Side-chain replacements in an antibody Fv against UPF0102 protein DWQ28_09275

A helical glutamine, with a cysteine one turn before it and an arginine one turn after, marked the site on the target, UPF0102 protein DWQ28_09275 from Pseudomonadota. All structures and effects on binding were computed, not measured, and may be mistaken.

Target: MIRIIGQRWEVCAAQFLRTREVTTIASNVRSRFGEIDLVALDGDTLVFIEVKFRATSRFGPASFSVTKRQQRRIALTADVFRSQHVEYCHWHCRFDIIGFDQSEGQIRLTWLQAAFYNTE

Starting Fv: VH: EVQLVESGGGLVQPGRSLRLSCAASGFIDIYDEMHWARQVPGKGLEWVSGITLFIGSIEYADSVKGRFAMSRDNAKNSLYLEMNSLRTEDTALYYCAKDVYSDNPGIGNGMAVWGQGTTVTVSS VL: DIQMTQSPSSLSASVGDRVTITCRASQSIYNFLSWYQQKPGKAPKLLINSATSLQSGVPPWFSGSGSGTDFTLTISSLQPEDFATYYCQQSKTAKYTFGQGTKVEIK

Folding the sequences together gives this model.
């Protein structure tokens, strides 16, 4: 019997990304500013990913978003990560959202690439 | 403890089809990945296909893509490999294997659980 | 596809010897490398995942090192039960690939 042990949406997102040749290299990256759910490599691009879950798909895939405050906290945490990993400090960065929601009793996955930009 | 038992191997002629089954006993996390690998006697291991159990994403080795179809039945704790258009080079011992979920995102999991294999022989 | 090349293809060694086996990837796989041991007539046994992490129950004389493209499995003092074939395997992509194997034989 296969059973679900808690909510592991970050694991599901990482598995999906791997099928798209995007390799996750870190998760739950923390700084005094905030947290990043996943950090991945998409070719020569360093991708910072926020994973979200909604119990309803009523608002559609394009409505997955993060607030401006959350965007800034993610960007600051991304800068900390880059400073701690010199191999990536000059790489192009991208901020993505992977959303999961329920539609007709099924889980849907939405991948919004470049969902926001570092405004600093 | 998880145990995997393969079945459905046998002798078939080239061009024919065969369906392999892998029955799992014990607990499987829905975030685990399941795989088929094969080995020609006296030769090395070759990965054949893999599936993520929750998302249902499937990948195949180029040597079998388009001919083999992998599926699962989560309620029966079973994994299947439908092998079509079999060739003599598909002759091998076929293993079912399971990755385990990793808390670290690299998710570069090793296949920690293996069955004992089921033999497929494709010859005229 | 990512090709995995092991070296050597085979080796002969005595009990107590230090044995090293190398695995080279055709592109960076970061640390997504596993090592397996296989004895004749048996299924493979996972020894190491993530390049360096020993699986539970694996003897402490096994170790793994490396990242990127070059990886090493070391058996610091070969025991009689360690004569086997060893495989590396990458999991950076969802299309896994194995090395061709290294057979460790009694001298």
């Amino acid at each position: 019997m296969i059973r679900i042990i808690g909510q592991r949406w970050e694991v599901c997102a990482a598995q999906f990304l791997r099928t798209r040749e995007v390799t996750t290299i870190a998760s739950n990256v923390r700084s005094r500013f905030g947290e990043i759910d996943l950090v991945a490599l998409d070719g020569d691009t360093l991708v910072f990913i926020e994973v979200k879950f909604r119990a309803t798909s009523r608002f559609g895939p394009a409505s997955f978003s993060v607030t401006k405050r959350q965007q800034r906290r993610i960007a600051l945490t991304a800068d900390v990560f880059r400073s701690q990993h010199v191999e990536y400090c000059h790489w192009h960065c991208r901020f993505d959202i992977i959303g999961f929601d329920q539609s007709e009793g099924q889980i849907r996955l939405t991948w919004l690439q470049a969902a926001f930009y570092n405004t600093e | 403890e998880v145990q995997l038992v393969e079945s459905g191997g046998g002798l078939v002629q080239p061009g024919r089809s065969l369906r392999l089954s892998c029955a799992a006993s014990g607990f499987i996390d829905i975030y685990d990945e399941m795989h088929w690998a094969r080995q020609v006697p006296g030769k090395g291991l070759e990965w054949v296909s893999g599936i993520t159990l929750f998302i249902g994403s499937i990948e195949y080795a180029d040597s079998v893509k388009g001919r083999f179809a992998m599926s699962r039945d989560n309620a029966k704790n079973s994994l299947y490999l439908e092998m079509n258009s079999l060739r003599t080079e598909d002759t091998a011992l076929y293993y079912c294997a399971k990755d385990v979920y990793s808390d670290n995102p690299g998710i570069g999991n090793g296949m920690a659980v293996w069955g004992q294999g089921t033999t497929v022989t494709v010859s005229s | 596809d990512i090709q995995m090349t092991q070296s050597p293809s085979s080796l002969s060694a005595s009990v107590g010897d230090r044995v090293t086996i190398t695995c080279r990837a055709s592109q960076s796989i970061y640390n997504f490398l596993s090592w397996y041991q296989q004895k004749p007539g048996k299924a493979p046994k996972l020894l190491i995942n993530s390049a360096t992490s020993l699986q539970s129950g694996v003897p402490p004389w096994f170790s793994g090192s490396g990242s990127g493209t070059d990886f090493t499995l070391t058996i610091s003092s070969l025991q009689p039960e360690d004569f086997a074939t060893y495989y590396c395997q990458q999991s950076k992509t969802a299309k896994y690939t194995f090395g061709q194997g290294t057979k460790v034989e009694i001298k």

Antibody residues are labelled HC (heavy chain) or LC (light chain) and numbered sequentially along each chain. Each variant was compared with the parent sequence, the best design up to that point.

Replacing HC Thr52 and HC Tyr101 with Phe gave lower predicted affinity. The threonine had rested against target Gln15, and the tyrosine against target Arg8 and Val11. The variant could not be placed reliably, and neither replacement could be singled out.

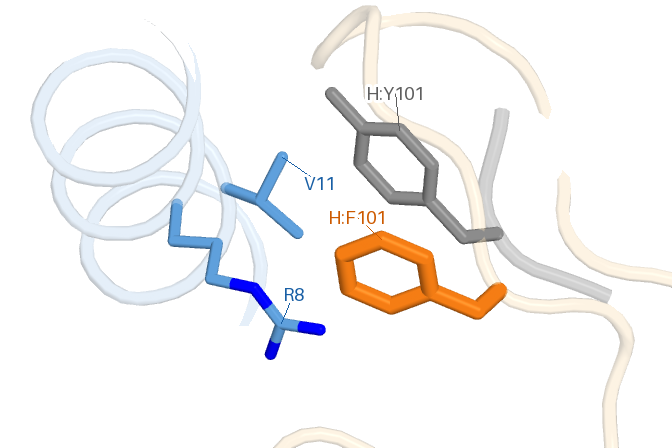
HC Tyr101 to Phe near target Arg8 and Val11, with the old side chain gray, the new one orange and target residues blue. Each close-up shows one of several predicted models, with close polar atoms joined by dashes; the text follows the consensus of the predictions, so the two can differ.

LC Tyr30 to Lys left predicted affinity about the same. Packing on target Thr23 and Leu41 gave way to contact with target Ile25, and new hydrogen bonds elsewhere in the LC may have compensated.

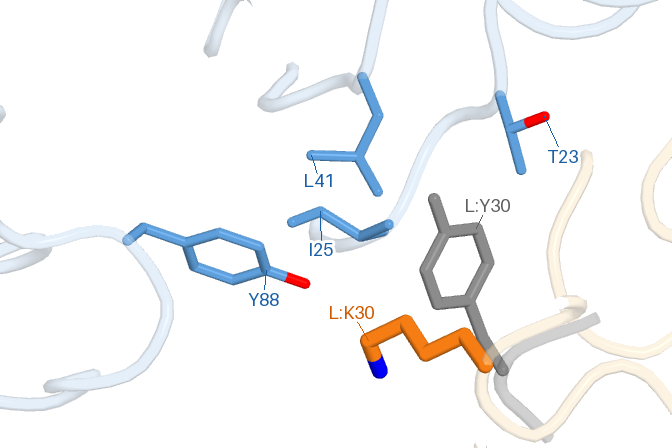
LC Tyr30 to Lys near target Thr23, Ile25 and Leu41.

HC Asp29 to Trp was expected to have little effect on affinity. A salt bridge to target Arg8 was exchanged for packing on target Ile5 and Gly6, apparently an even trade.

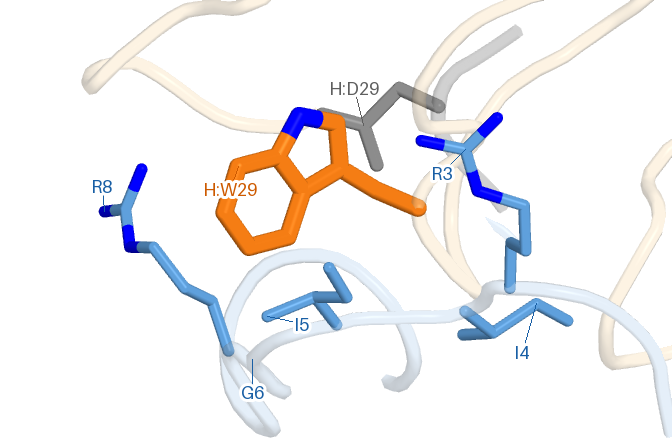
HC Asp29 to Trp beside target Ile5, Gly6 and Arg8.

HC Thr52 to Gln was expected to reduce affinity. No dependable pose emerged, but the longer side chain may have fitted poorly where threonine had met target Gln15.

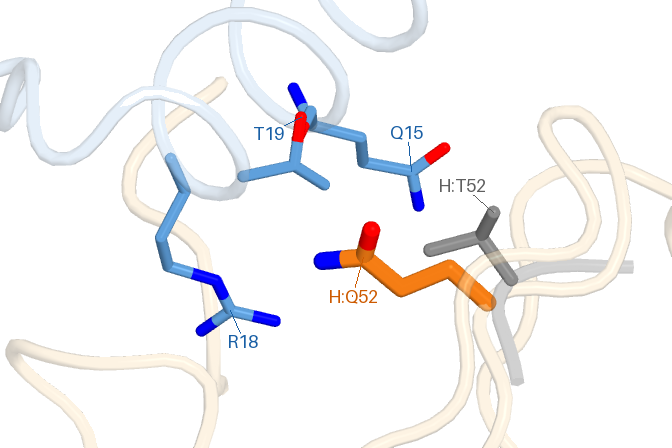
HC Thr52 to Gln with target Gln15, Arg18 and Thr19.

With HC Phe54 to Trp, predicted affinity was much higher. Phenylalanine had touched target Trp9 and Cys12, whereas tryptophan lay against target Cys12, Phe16, Phe100 and Ile107 and hydrogen-bonded to Gln15. The indole offers a broad nonpolar face and an NH donor, which probably suited this hydrophobic patch with its polar edge. Although some contacts of the first HC loop were lost, this variant became the parent sequence.

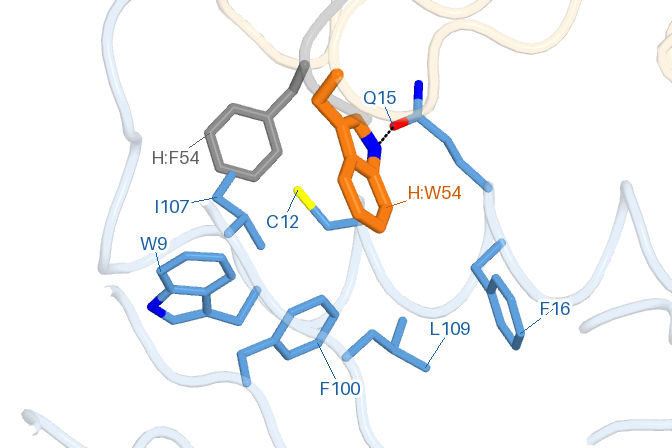
HC Phe54 to Trp among target Trp9, Cys12, Gln15, Phe16, Phe100 and Ile107.

Combining HC Tyr31 to Leu with HC Glu33 to Asp made little difference to predicted affinity. Leucine still packed against target Arg8 and Val11, and aspartate kept the salt bridge to target Arg18. Side-chain hydrogen bonds to target Arg8 and Gln15 disappeared at no evident net cost.

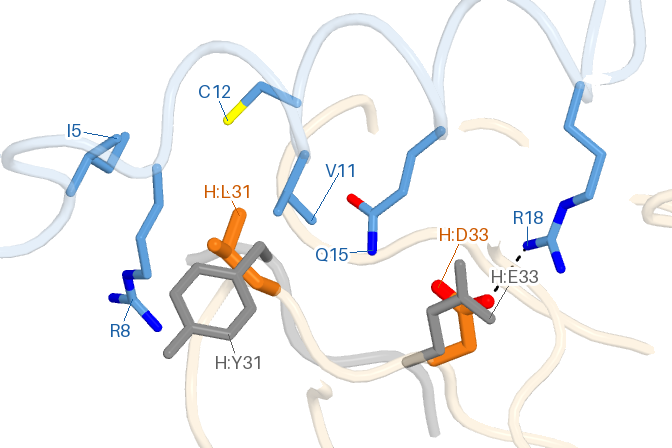
HC Tyr31 to Leu and HC Glu33 to Asp near target Arg8, Val11, Gln15 and Arg18.

Predicted affinity was far lower for HC Leu53 to Tyr together with HC Pro105 to Met. Leucine had contacted target Ile2, and proline target Ser27 and Leu38. The new pose was uncertain, so added bulk and lost loop rigidity remained only possible causes.

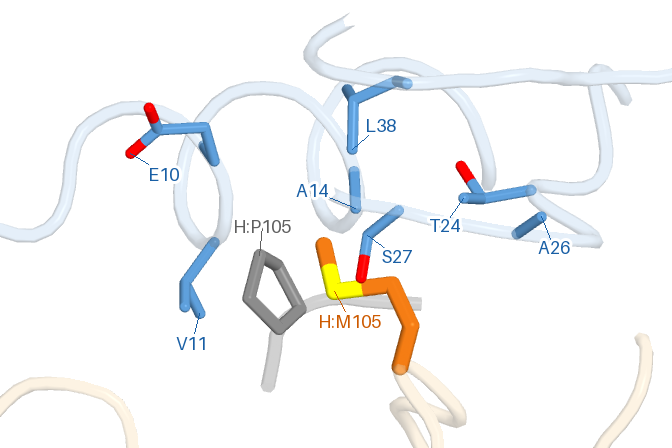
HC Pro105 to Met near target Ser27 and Leu38.

HC Tyr31 to Ile was expected to enhance affinity and was carried forward. Isoleucine gave up the hydrogen bond to target Arg8 but still packed on it, touched target Cys12 instead of Val11, and kept the backbone hydrogen bond to target Gln15. The pose shifted, and HC Asp29 took over from HC Asp103 in pairing with target Arg8. A compact, branched side chain may have let the loop settle better against the helix.

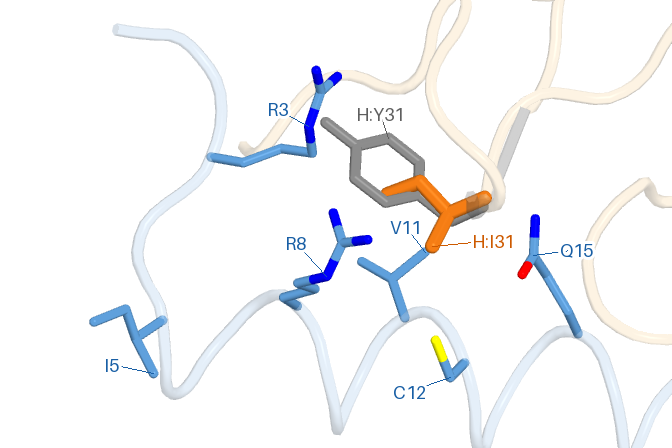
HC Tyr31 to Ile beside target Arg8, Val11, Cys12 and Gln15.

LC Ala94 to Ser left predicted affinity essentially unchanged. Alanine had only grazed target Arg18, and serine hydrogen-bonded to it, perhaps gaining little over the bonds both groups could make with water.

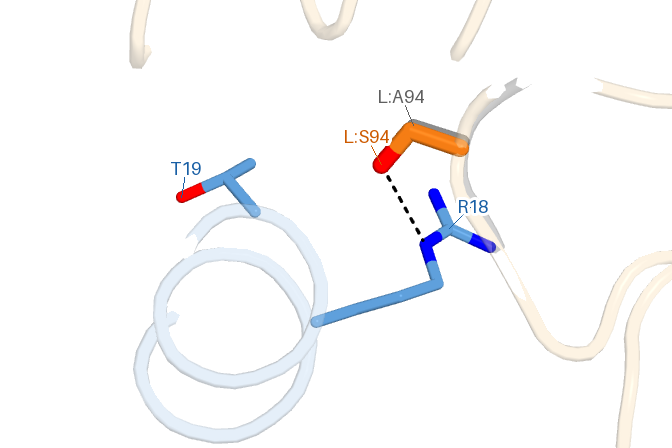
LC Ala94 to Ser near target Arg18 and Thr19.

For HC Ile31 to Val, predicted affinity was similar to that of the parent sequence, which was retained. Valine met target Val11 in place of Arg8 and Cys12 and preserved the backbone bond to target Gln15, suggesting that either β-branched residue fitted.

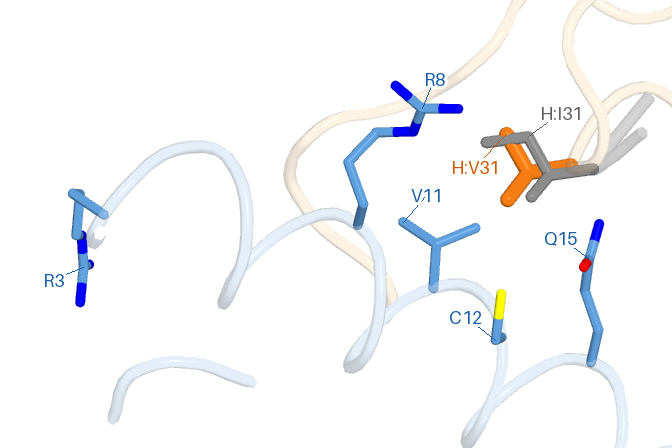
HC Ile31 to Val with target Arg8, Val11, Cys12 and Gln15.

HC Asp29 to Leu was expected to reduce affinity sharply. The salt bridge to target Arg8 vanished, leucine found no stable partner, and the pose moved. Since tryptophan had been tolerated here in an earlier parent sequence, the likely problem was losing the bridge without gaining packing in return.

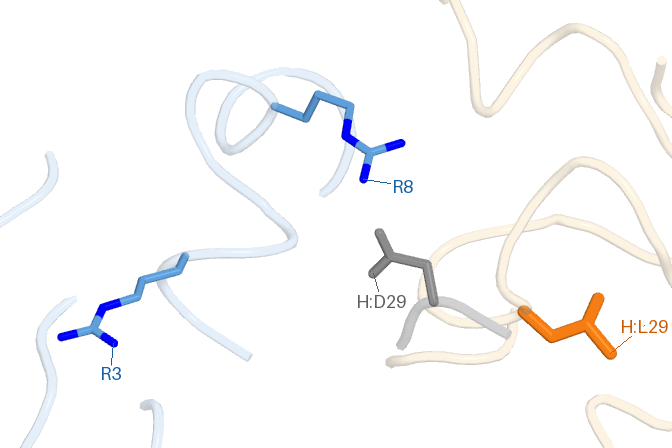
HC Asp29 to Leu near target Arg3 and Arg8.

Predicted affinity was lower with HC Thr52 to Tyr. Tyrosine kept contact with target Gln15, reached target Arg18 and Thr19, and hydrogen-bonded to the arginine, while HC Ile107 lost packing on target Ala14 and Thr24. These contacts did not clearly explain the result, but every variant with a larger residue here had fared worse, suggesting limited room.

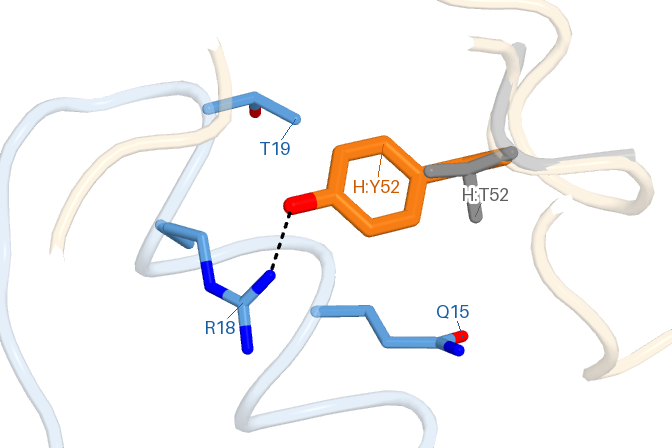
HC Thr52 to Tyr beside target Gln15, Arg18 and Thr19.

HC Asp29 to Glu was neutral for predicted affinity. The longer acid maintained the salt bridge to target Arg8, so the exact reach of the carboxylate seemed unimportant.

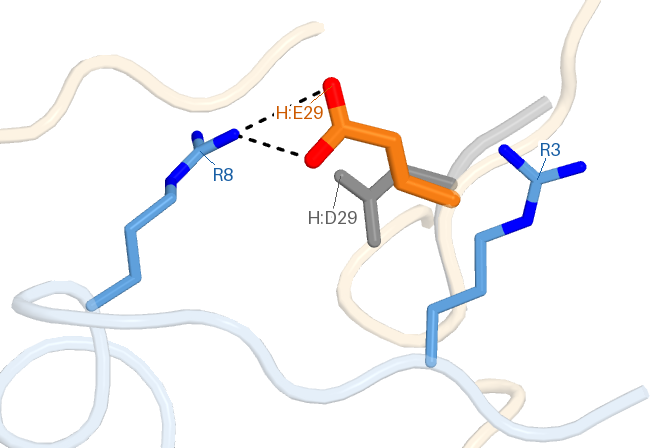
HC Asp29 to Glu near target Arg3 and Arg8.

LC Tyr30 to Phe with LC Phe32 to Tyr gave higher predicted affinity, and both entered the parent sequence. LC Phe30 covered target Thr23, Ile25 and Leu41 as tyrosine had. LC Tyr32 retained packing on target Thr23 and Thr24 and added a hydrogen bond to the latter's backbone. That bond to the strand was a plausible source of the gain, although neither replacement was tested alone.

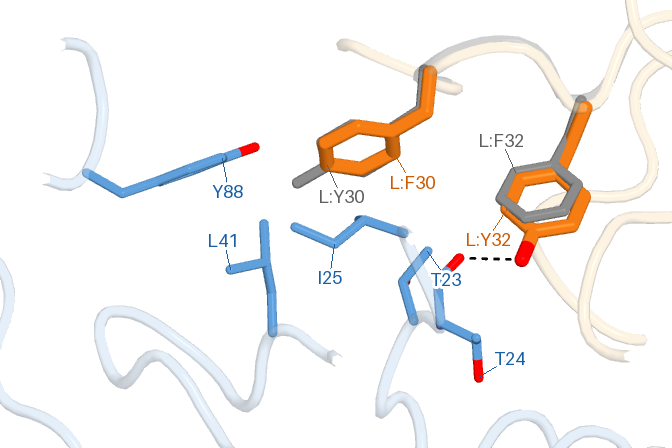
LC Tyr30 to Phe and LC Phe32 to Tyr against target Thr23, Thr24, Ile25 and Leu41.

Little change in affinity was expected from HC Tyr101 to Leu plus LC Lys92 to Val. Their respective contacts with target Val11 and Thr23 became marginal, possibly offset by a hydrogen bond from the LC Ser91 backbone to target Arg18.

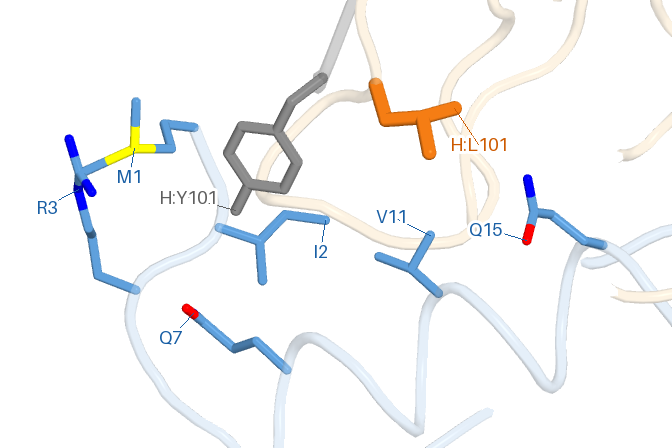
HC Tyr101 to Leu near target Val11 and Gln15.

Pairing HC Tyr101 to Leu with LC Tyr32 to Ile lowered predicted affinity. Leucine contacted target Gln15 instead of Val11, while isoleucine only brushed target Thr23 and Thr24 and could not make the hydroxyl's bond to the strand. Because the same leucine had been tolerated in the preceding variant, the loss of LC Tyr32 was the likelier cause.

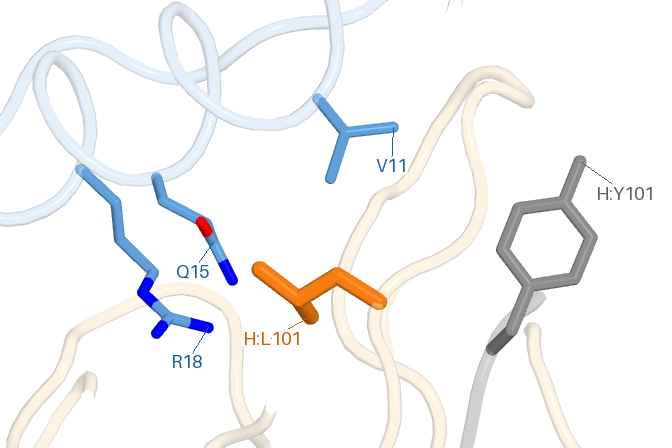
HC Tyr101 to Leu near target Val11, Gln15 and Arg18, with the old binder superimposed on the new pose.

LC Ala94 to Ser, made in the current parent sequence, produced no appreciable change in predicted affinity. A glancing contact with target Arg18 again became a hydrogen bond, and alanine was kept.

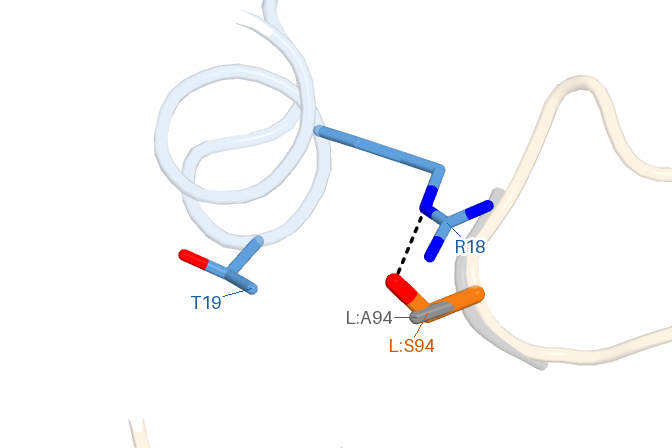
LC Ala94 to Ser beside target Arg18 and Thr19.

The best design carried HC Tyr31 to Ile, HC Phe54 to Trp, LC Tyr30 to Phe and LC Phe32 to Tyr. Its predicted affinity was much higher than that of the starting Fv, and its interface was modelled with confidence.

Final Fv: VH: EVQLVESGGGLVQPGRSLRLSCAASGFIDIIDEMHWARQVPGKGLEWVSGITLWIGSIEYADSVKGRFAMSRDNAKNSLYLEMNSLRTEDTALYYCAKDVYSDNPGIGNGMAVWGQGTTVTVSS VL: DIQMTQSPSSLSASVGDRVTITCRASQSIFNYLSWYQQKPGKAPKLLINSATSLQSGVPPWFSGSGSGTDFTLTISSLQPEDFATYYCQQSKTAKYTFGQGTKVEIK

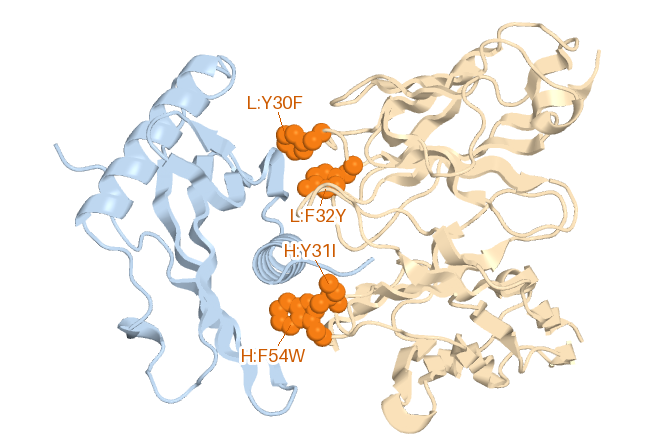
The final complex, with the target pale blue, the binder pale orange and side chains that differ from the start as orange spheres.

Overall, the predictions favored tryptophan at HC 54, covering target Cys12, Phe16, Phe100 and Ile107 while hydrogen-bonding to Gln15. Along the helix they favored isoleucine or valine at HC 31, the small threonine at HC 52, and acids at HC 29 and HC 33 facing target Arg8 and Arg18. Against the strands they favored phenylalanine at LC 30 together with tyrosine at LC 32, whose hydroxyl could reach the target Thr24 backbone. They disfavored enlarging HC 52, removing the HC 29 acid without compensating contacts, replacing HC Leu53 and HC Pro105 together with larger residues, and probably giving up LC Tyr32. An extra hydrogen bond to target Arg18 was not enough to raise predicted affinity.